# A nanobody against a Danaus Kazal-like domain-containing protein

Target sequence: MRPERSTEAKINFREGKTSTSEEPVKNCVCSKVYDPVCGSNDKSYYNICQLQCENKPGTVHVLHQGNCIPF

Starting nanobody, numbered sequentially along the chain: QVQLVESGGGLVQAGDSLRLACAASGIIFSRYDIGWFRQAPGKEREYIARIDYSGDHTYYADSVKGRYTISRDNAKNTAYLQMNSLKPEDTANYYCAARESPLFRGGGPIRRYWGQGTQVTVSS

Predicted structure:
Amino acid sequence: MRPERSTEAKINFREGKTSTSEEPVKNCVCSKVYDPVCGSNDKSYYNICQLQCENKPGTVHVLHQGNCIPF
Amino acid sequence: QVQLVESGGGLVQAGDSLRLACAASGIIFSRYDIGWFRQAPGKEREYIARIDYSGDHTYYADSVKGRYTISRDNAKNTAYLQMNSLKPEDTANYYCAARESPLFRGGGPIRRYWGQGTQVTVSS
């Protein structure tokens, strides 16, 4: 039995190159504070915690605050 | 007047290399991210690579990762796409695009510009 099963839904995370919000893609333990960043892999993240959770250390950097901007 | 001009396309054999260039005028080039896109007949345009305004960060689509290298020379207002180990499925019209980095935005809309394209054809 998992005593904290329901807490996994507290993380809202946006994935990919779109500017749309989505449910968390991975089992990251991050705050629900929406503060998007654009990663060097051209993916937008809900906040820096999500970027750090989803990527190996040192492989994706913050390009800028806010969602990625399309060409 | 802003202009992006692609060059370096042509007809090559599978396994060959080509280097595309994107020459920019009318912008402060060092403030713009540069992207490369390609579009084959009957297909949607594909985003394949990007280099940020400083040259510090690059992105590659999985379809080209390990074979293509994007670079820039801010002194020449030019970005490059080195394409190695070319395959027939790389046949497409290749476009460069410039996007003003949000770090230099003065409150107005982000400026974006596109070139007219250069054709790359890879025969078997």

All structures here, and all verdicts on whether binding rises, falls or holds, are computed rather than measured.

## CDR3 and the target's C-terminal end

Does P102I+R112M push the nanobody's affinity up or down? Down, by prediction. In CDR3, Pro102 rests against the target's His64 and Ile69, while Ile102 reaches only His64. Met112 still touches target Phe71 but cannot make arginine's hydrogen bond to the Pro70 backbone. Either loss could matter, and the starting design remains the reference, the best so far.

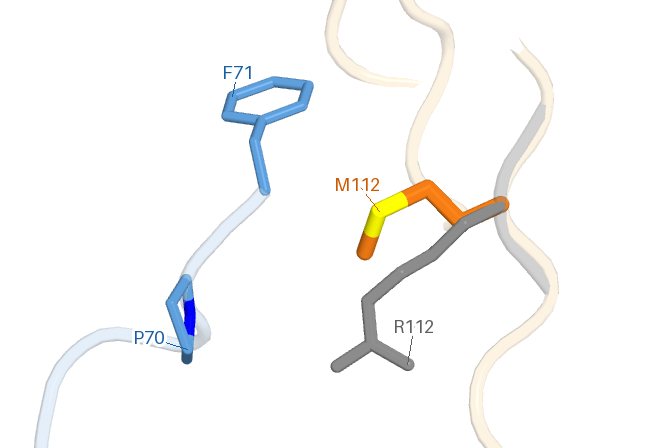
R112M beside target Pro70 and Phe71, with the old side chain gray, the new one orange and target residues blue. The close-ups each come from a single predicted structure, whose polar contacts are dashed; a bond that most other predictions lack is treated as absent in the text.

Does A98N raise binding? It doesn't; predicted binding is flat, and the mutation is dropped. Alanine and asparagine at this CDR3 position both only graze target Phe71. Neighboring Arg99 gains a salt bridge to target Asp42, with no evident benefit.

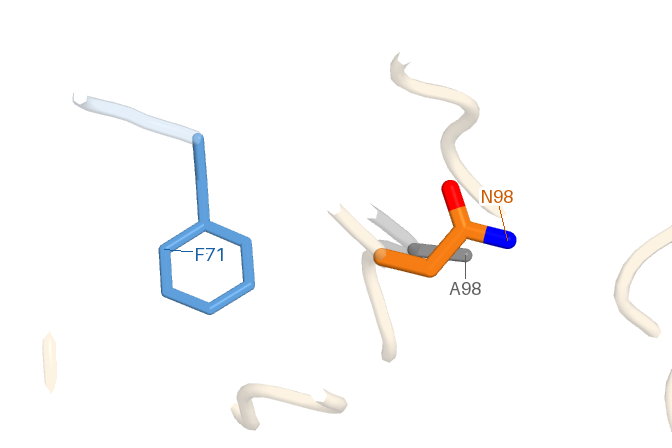
A98N near target Phe71.

Would swapping in D33I+R99W be an upgrade? No, a large predicted downgrade, with no reliable binding pose. Asp33 in CDR1 only brushes target Phe71, but Arg99 lies against Ile69 and Phe71 and hydrogen-bonds to the Ile69 backbone. A rigid indole may be unable to do both, though this step cannot separate the mutations.

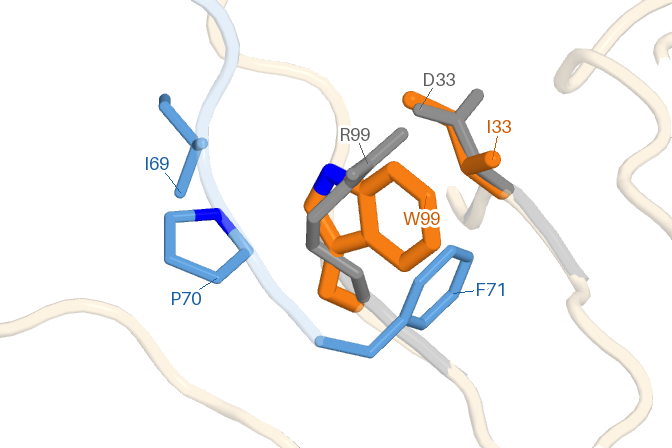
D33I+R99W overlaid on the earlier pose, with target Ile69, Pro70 and Phe71.

Is A97M+R99M worth synthesizing for tighter binding? No, it is predicted to bind far worse and finds no convincing pose. Ala97 in CDR3 sits against target Phe71, where methionine may be too big. Met99 keeps a flexible chain but lacks arginine's charge and hydrogen-bond donors. Either could be responsible.

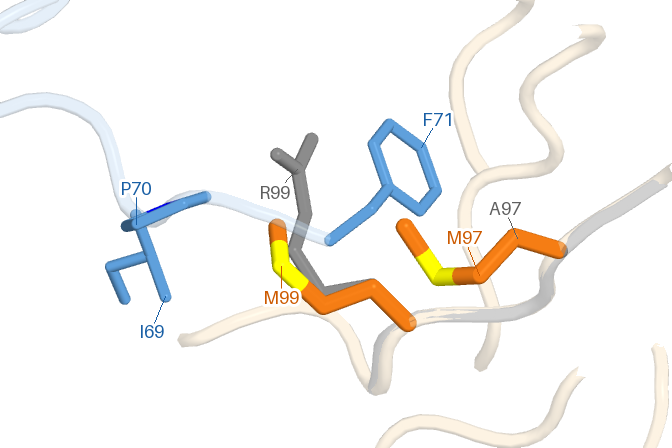
A97M+R99M overlaid on the earlier pose, with target Ile69, Pro70 and Phe71.

Where does P102D land relative to the reference? Far below it in predicted binding, without a dependable pose. Aspartate probably puts a charge where proline made nonpolar contact with target His64 and Ile69, and it may also loosen the loop.

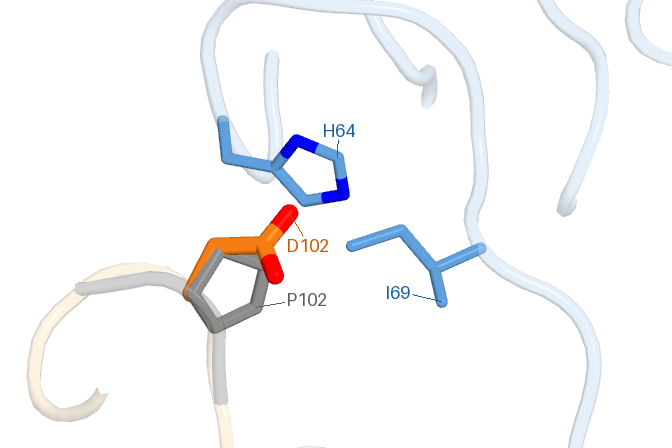
P102D overlaid on the earlier pose, with target His64 and Ile69.

## CDR2 and the base of CDR3

Could H57Y weaken the interaction? Unlikely; it is predicted to strengthen it and becomes the reference. Tyrosine at this CDR2 position meets the same target residues as histidine: Ser40, His61 and Leu63. With no new partner, the gain may come from a larger ring covering that patch more fully.

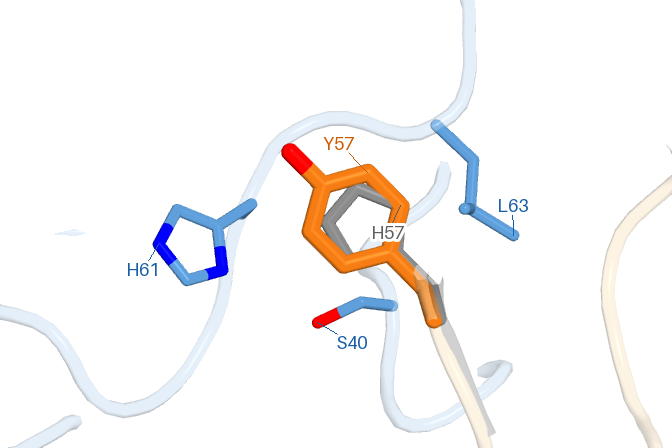
H57Y against target Ser40, His61 and Leu63.

Which way does R50Y+Y57H move affinity? Sharply down in the prediction, and no credible pose emerges. Arg50 in CDR2 hydrogen-bonds to the target's Ser40 backbone, forms a salt bridge with Asp42 and leans on Phe71. Y57H merely restores the starting residue, which supported a pose, so the collapse points to R50Y, whose neutral ring presumably cannot replace those polar links.

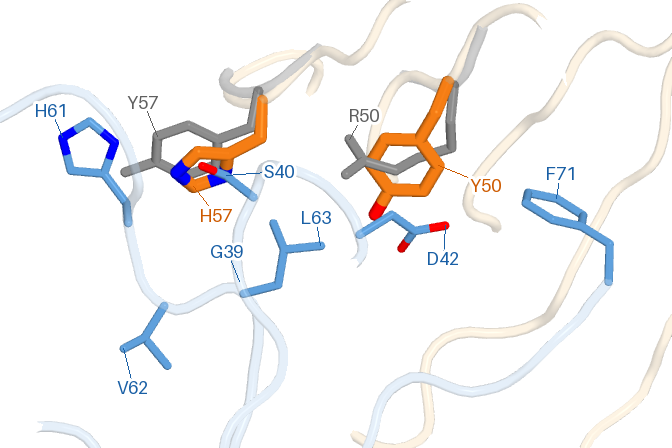
R50Y+Y57H overlaid on the earlier pose, with target residues including Ser40, Asp42, His61, Leu63 and Phe71.

Does A98M+R112M improve binding? It doesn't; predicted binding falls steeply. Met98 grazes target Phe71 much as alanine does. Met112 again keeps its contact with Phe71 and gives up the hydrogen bond to Pro70. That loss recurs in both steps containing R112M, which is suggestive, but neither tests it alone.

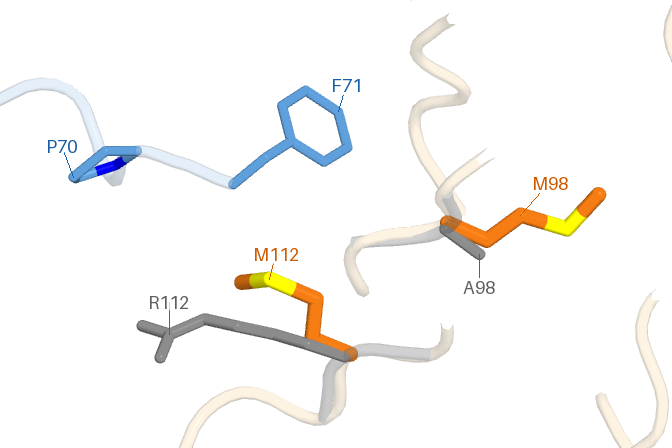
A98M+R112M near target Pro70 and Phe71.

Suppose A98W+R99Y goes in: is that an upgrade? No, a severe predicted downgrade, leaving no trustworthy pose. Two bulky rings enter CDR3 near target Phe71. Crowding at position 98, loss of Arg99's hold on target Ile69, or both could account for it.

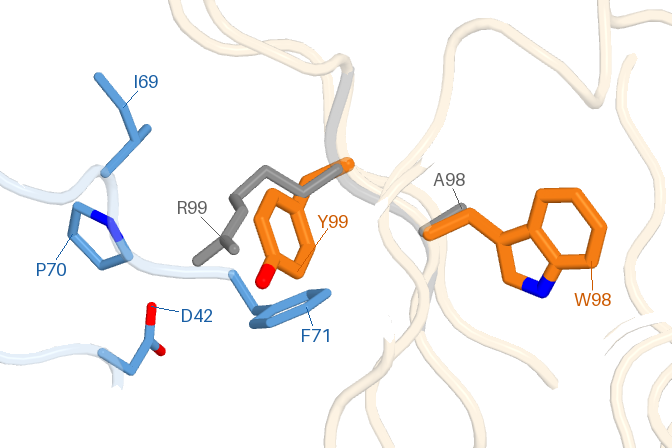
A98W+R99Y overlaid on the earlier pose, with target Asp42, Ile69, Pro70 and Phe71.

Is Y53W+Y59M worth making? Yes, likely so: predicted binding improves, and both CDR2 mutations join H57Y in the reference. Position 53 makes no lasting target contact with either ring. Tyr59 touches target Asn41 and Asp42, while Met59 touches only Asn41. These contacts do not explain the gain, and neither mutation can be credited alone.

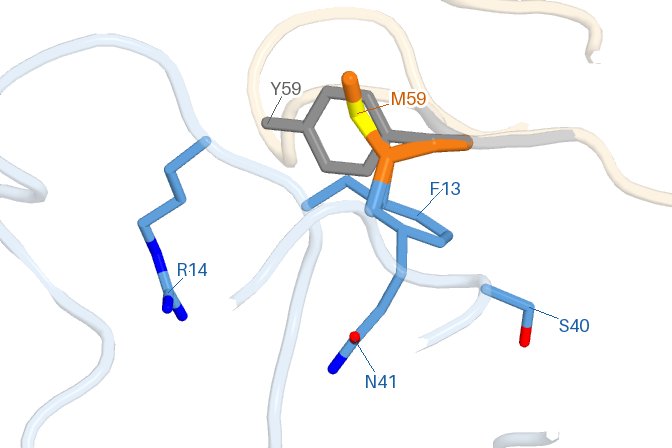
Y59M with target Phe13, Arg14, Ser40 and Asn41.

## The outer loop positions and the contact face

Where does R31Y+R105T stand against the reference? On par in predicted binding, so it is not kept. Neither position 31 in CDR1 nor position 105 in CDR3 holds a steady target contact before or after, although the pose shifts.

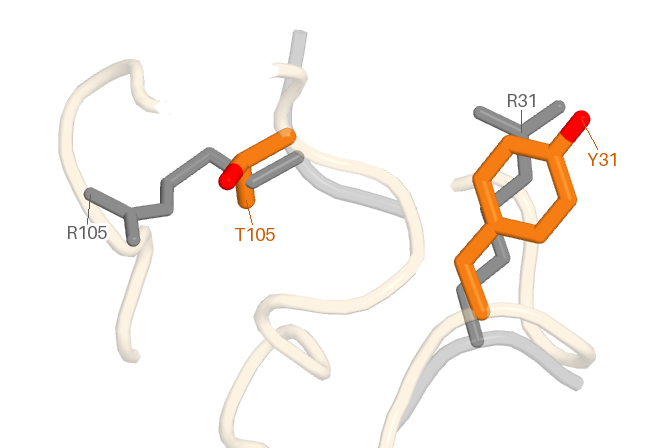
R31Y+R105T, with no target residue close enough to draw.

Could Y57R weaken binding? Yes, greatly, by prediction, and the pose becomes uncertain. The patch of target Ser40, His61 and Leu63 accommodates histidine and tyrosine, so a flexible, charged chain is probably a poor substitute for a ring there.

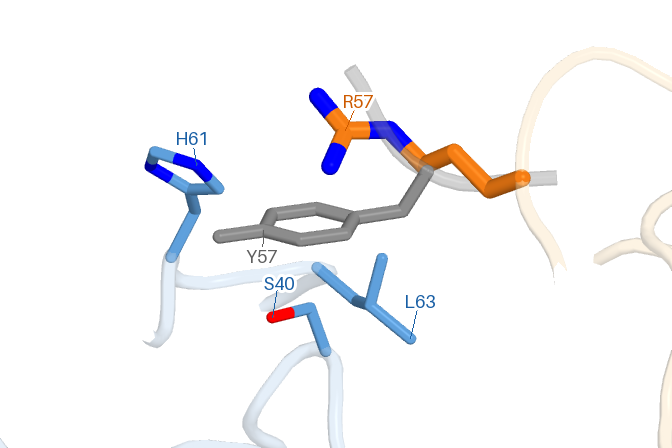
Y57R with target Ser40, His61 and Leu63.

Does A97Y send affinity up or down? Far down, as modelled, with no reliable pose. Alanine's methyl group already touches target Phe71, so tyrosine likely takes space that the target's ring needs. The earlier result with Met97 fits this reading.

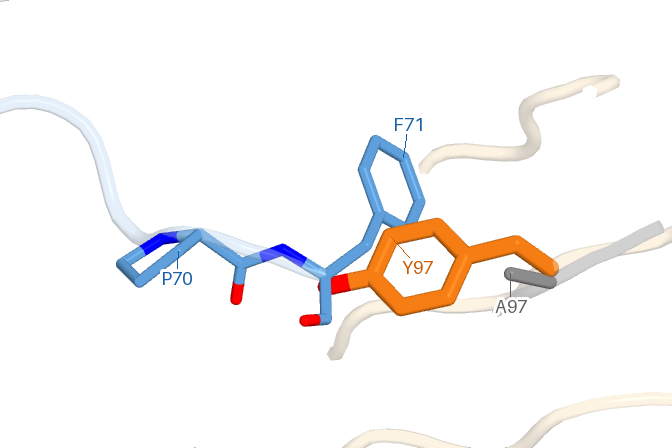
A97Y overlaid on the earlier pose, with target Pro70 and Phe71.

Does R50K+Y57T raise binding? It doesn't; it is predicted to lower it greatly. In the current reference, Arg50 bonds to the target's Ser40 backbone and touches Phe71, but no longer forms the Asp42 salt bridge. Lys50 keeps both contacts and also touches Asp42. Thr57 retains target Ser40 but loses His61 and Leu63. That lost coverage is the more visible explanation, though lysine may contribute.

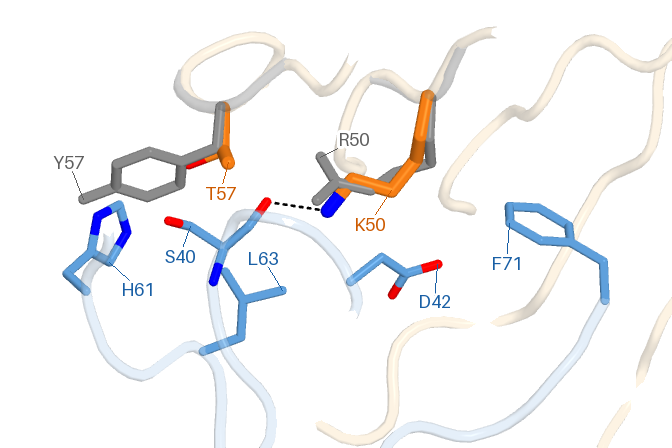
R50K+Y57T with target Ser40, Asp42, His61, Leu63 and Phe71.

Would R31Y alone be an upgrade? No, more of a wash in predicted binding, and the reference stands. Neither side chain engages the target steadily, which likely explains the indifference.

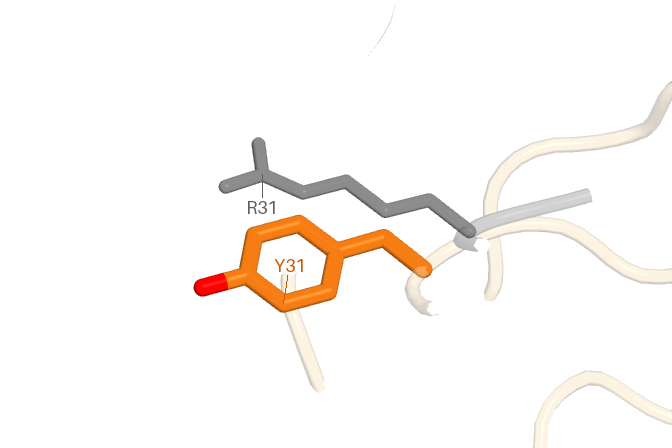
R31Y, with no target residue within drawing range.

Is R105T worth synthesizing on its own? Probably not; predicted binding looks unchanged, and it is set aside. The pose shifts, as it does with R31Y+R105T, but neither arginine nor threonine makes a lasting target contact.

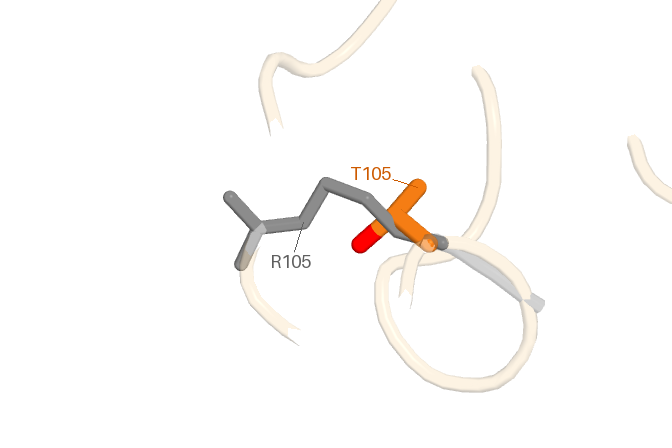
R105T, with no target residue near enough to show.

Where does R50L land? Far below the reference in predicted binding, with no convincing pose. Leucine might suit target Phe71, but its side chain cannot hydrogen-bond to the Ser40 backbone. Of the residues tried here, only arginine and lysine support a pose, suggesting a need for a long, positively charged donor.

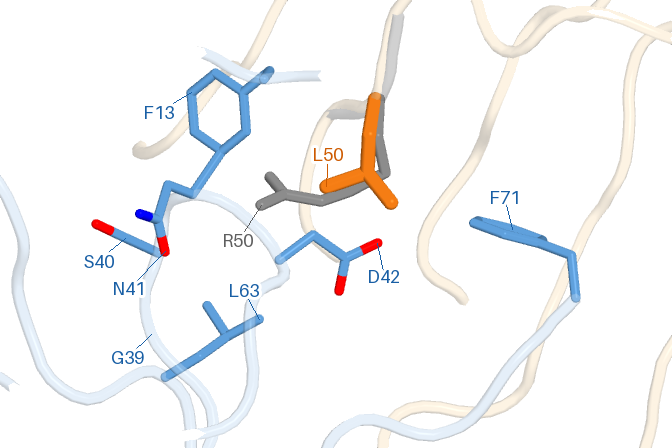
R50L overlaid on the earlier pose, with target residues including Ser40, Asp42 and Phe71.

Could M59I+R99Y weaken the interaction? Yes, it is expected to weaken it severely, and no dependable pose remains. Branched isoleucine replaces the methionine touching target Asn41. Tyrosine replaces an Arg99 that now forms a salt bridge with target Asp42 besides holding Ile69 and Phe71. Every variant lacking Arg99 loses its pose, which implicates it, although each carries a second mutation.

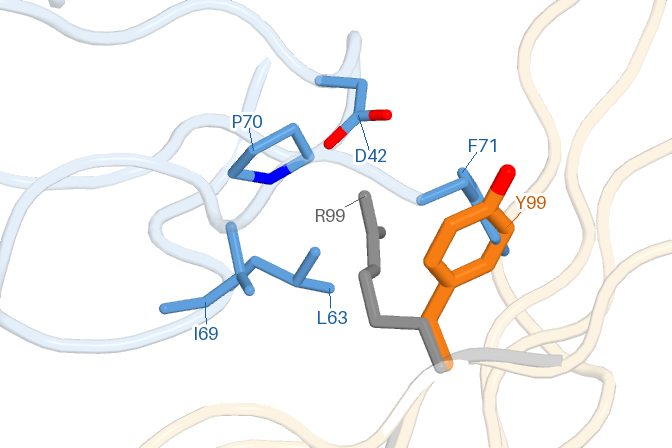
R99Y overlaid on the earlier pose, with target Asp42, Leu63, Ile69, Pro70 and Phe71.

## The interface as a whole

The best design carries Y53W+H57Y+Y59M. It is predicted to bind far better than the start, with moderate confidence in the modelled interface.

Final sequence: QVQLVESGGGLVQAGDSLRLACAASGIIFSRYDIGWFRQAPGKEREYIARIDWSGDYTMYADSVKGRYTISRDNAKNTAYLQMNSLKPEDTANYYCAARESPLFRGGGPIRRYWGQGTQVTVSS

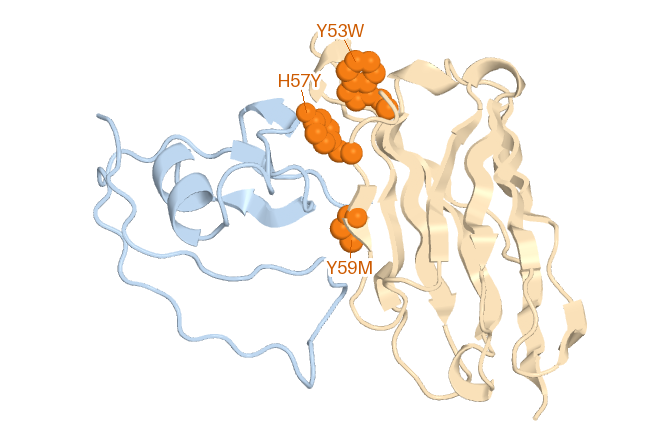
The final complex, with the target pale blue, the binder pale orange and the mutated side chains as orange spheres.

The predictions favor a binder that surrounds the target's terminal Phe71. Framework residues Phe37, Tyr47 and Trp114 line this site, untested by mutation, along with Ala97, which appears to need a small side chain. Three binder arginines also touch Phe71 while hydrogen-bonding to the target backbone: Arg50 to Ser40, Arg99 to Ile69 and Arg112 to Pro70. Target Asp42 takes a salt bridge from Arg99 and a hydrogen bond from Tyr47.

Beyond that core, the predictions favor an aromatic ring at binder position 57, with tyrosine the best tried, over target Ser40, His61 and Leu63. They also favor keeping Pro102 against target His64, and Trp53 and Met59 as a pair. Binder positions 31 and 105 tolerate the changes tried but offer no gain. The changes to avoid are bulk at 97, aspartate at 102, arginine or probably a short side chain at 57, and hydrophobic or aromatic replacements for the three arginines, with the evidence most direct for Arg50.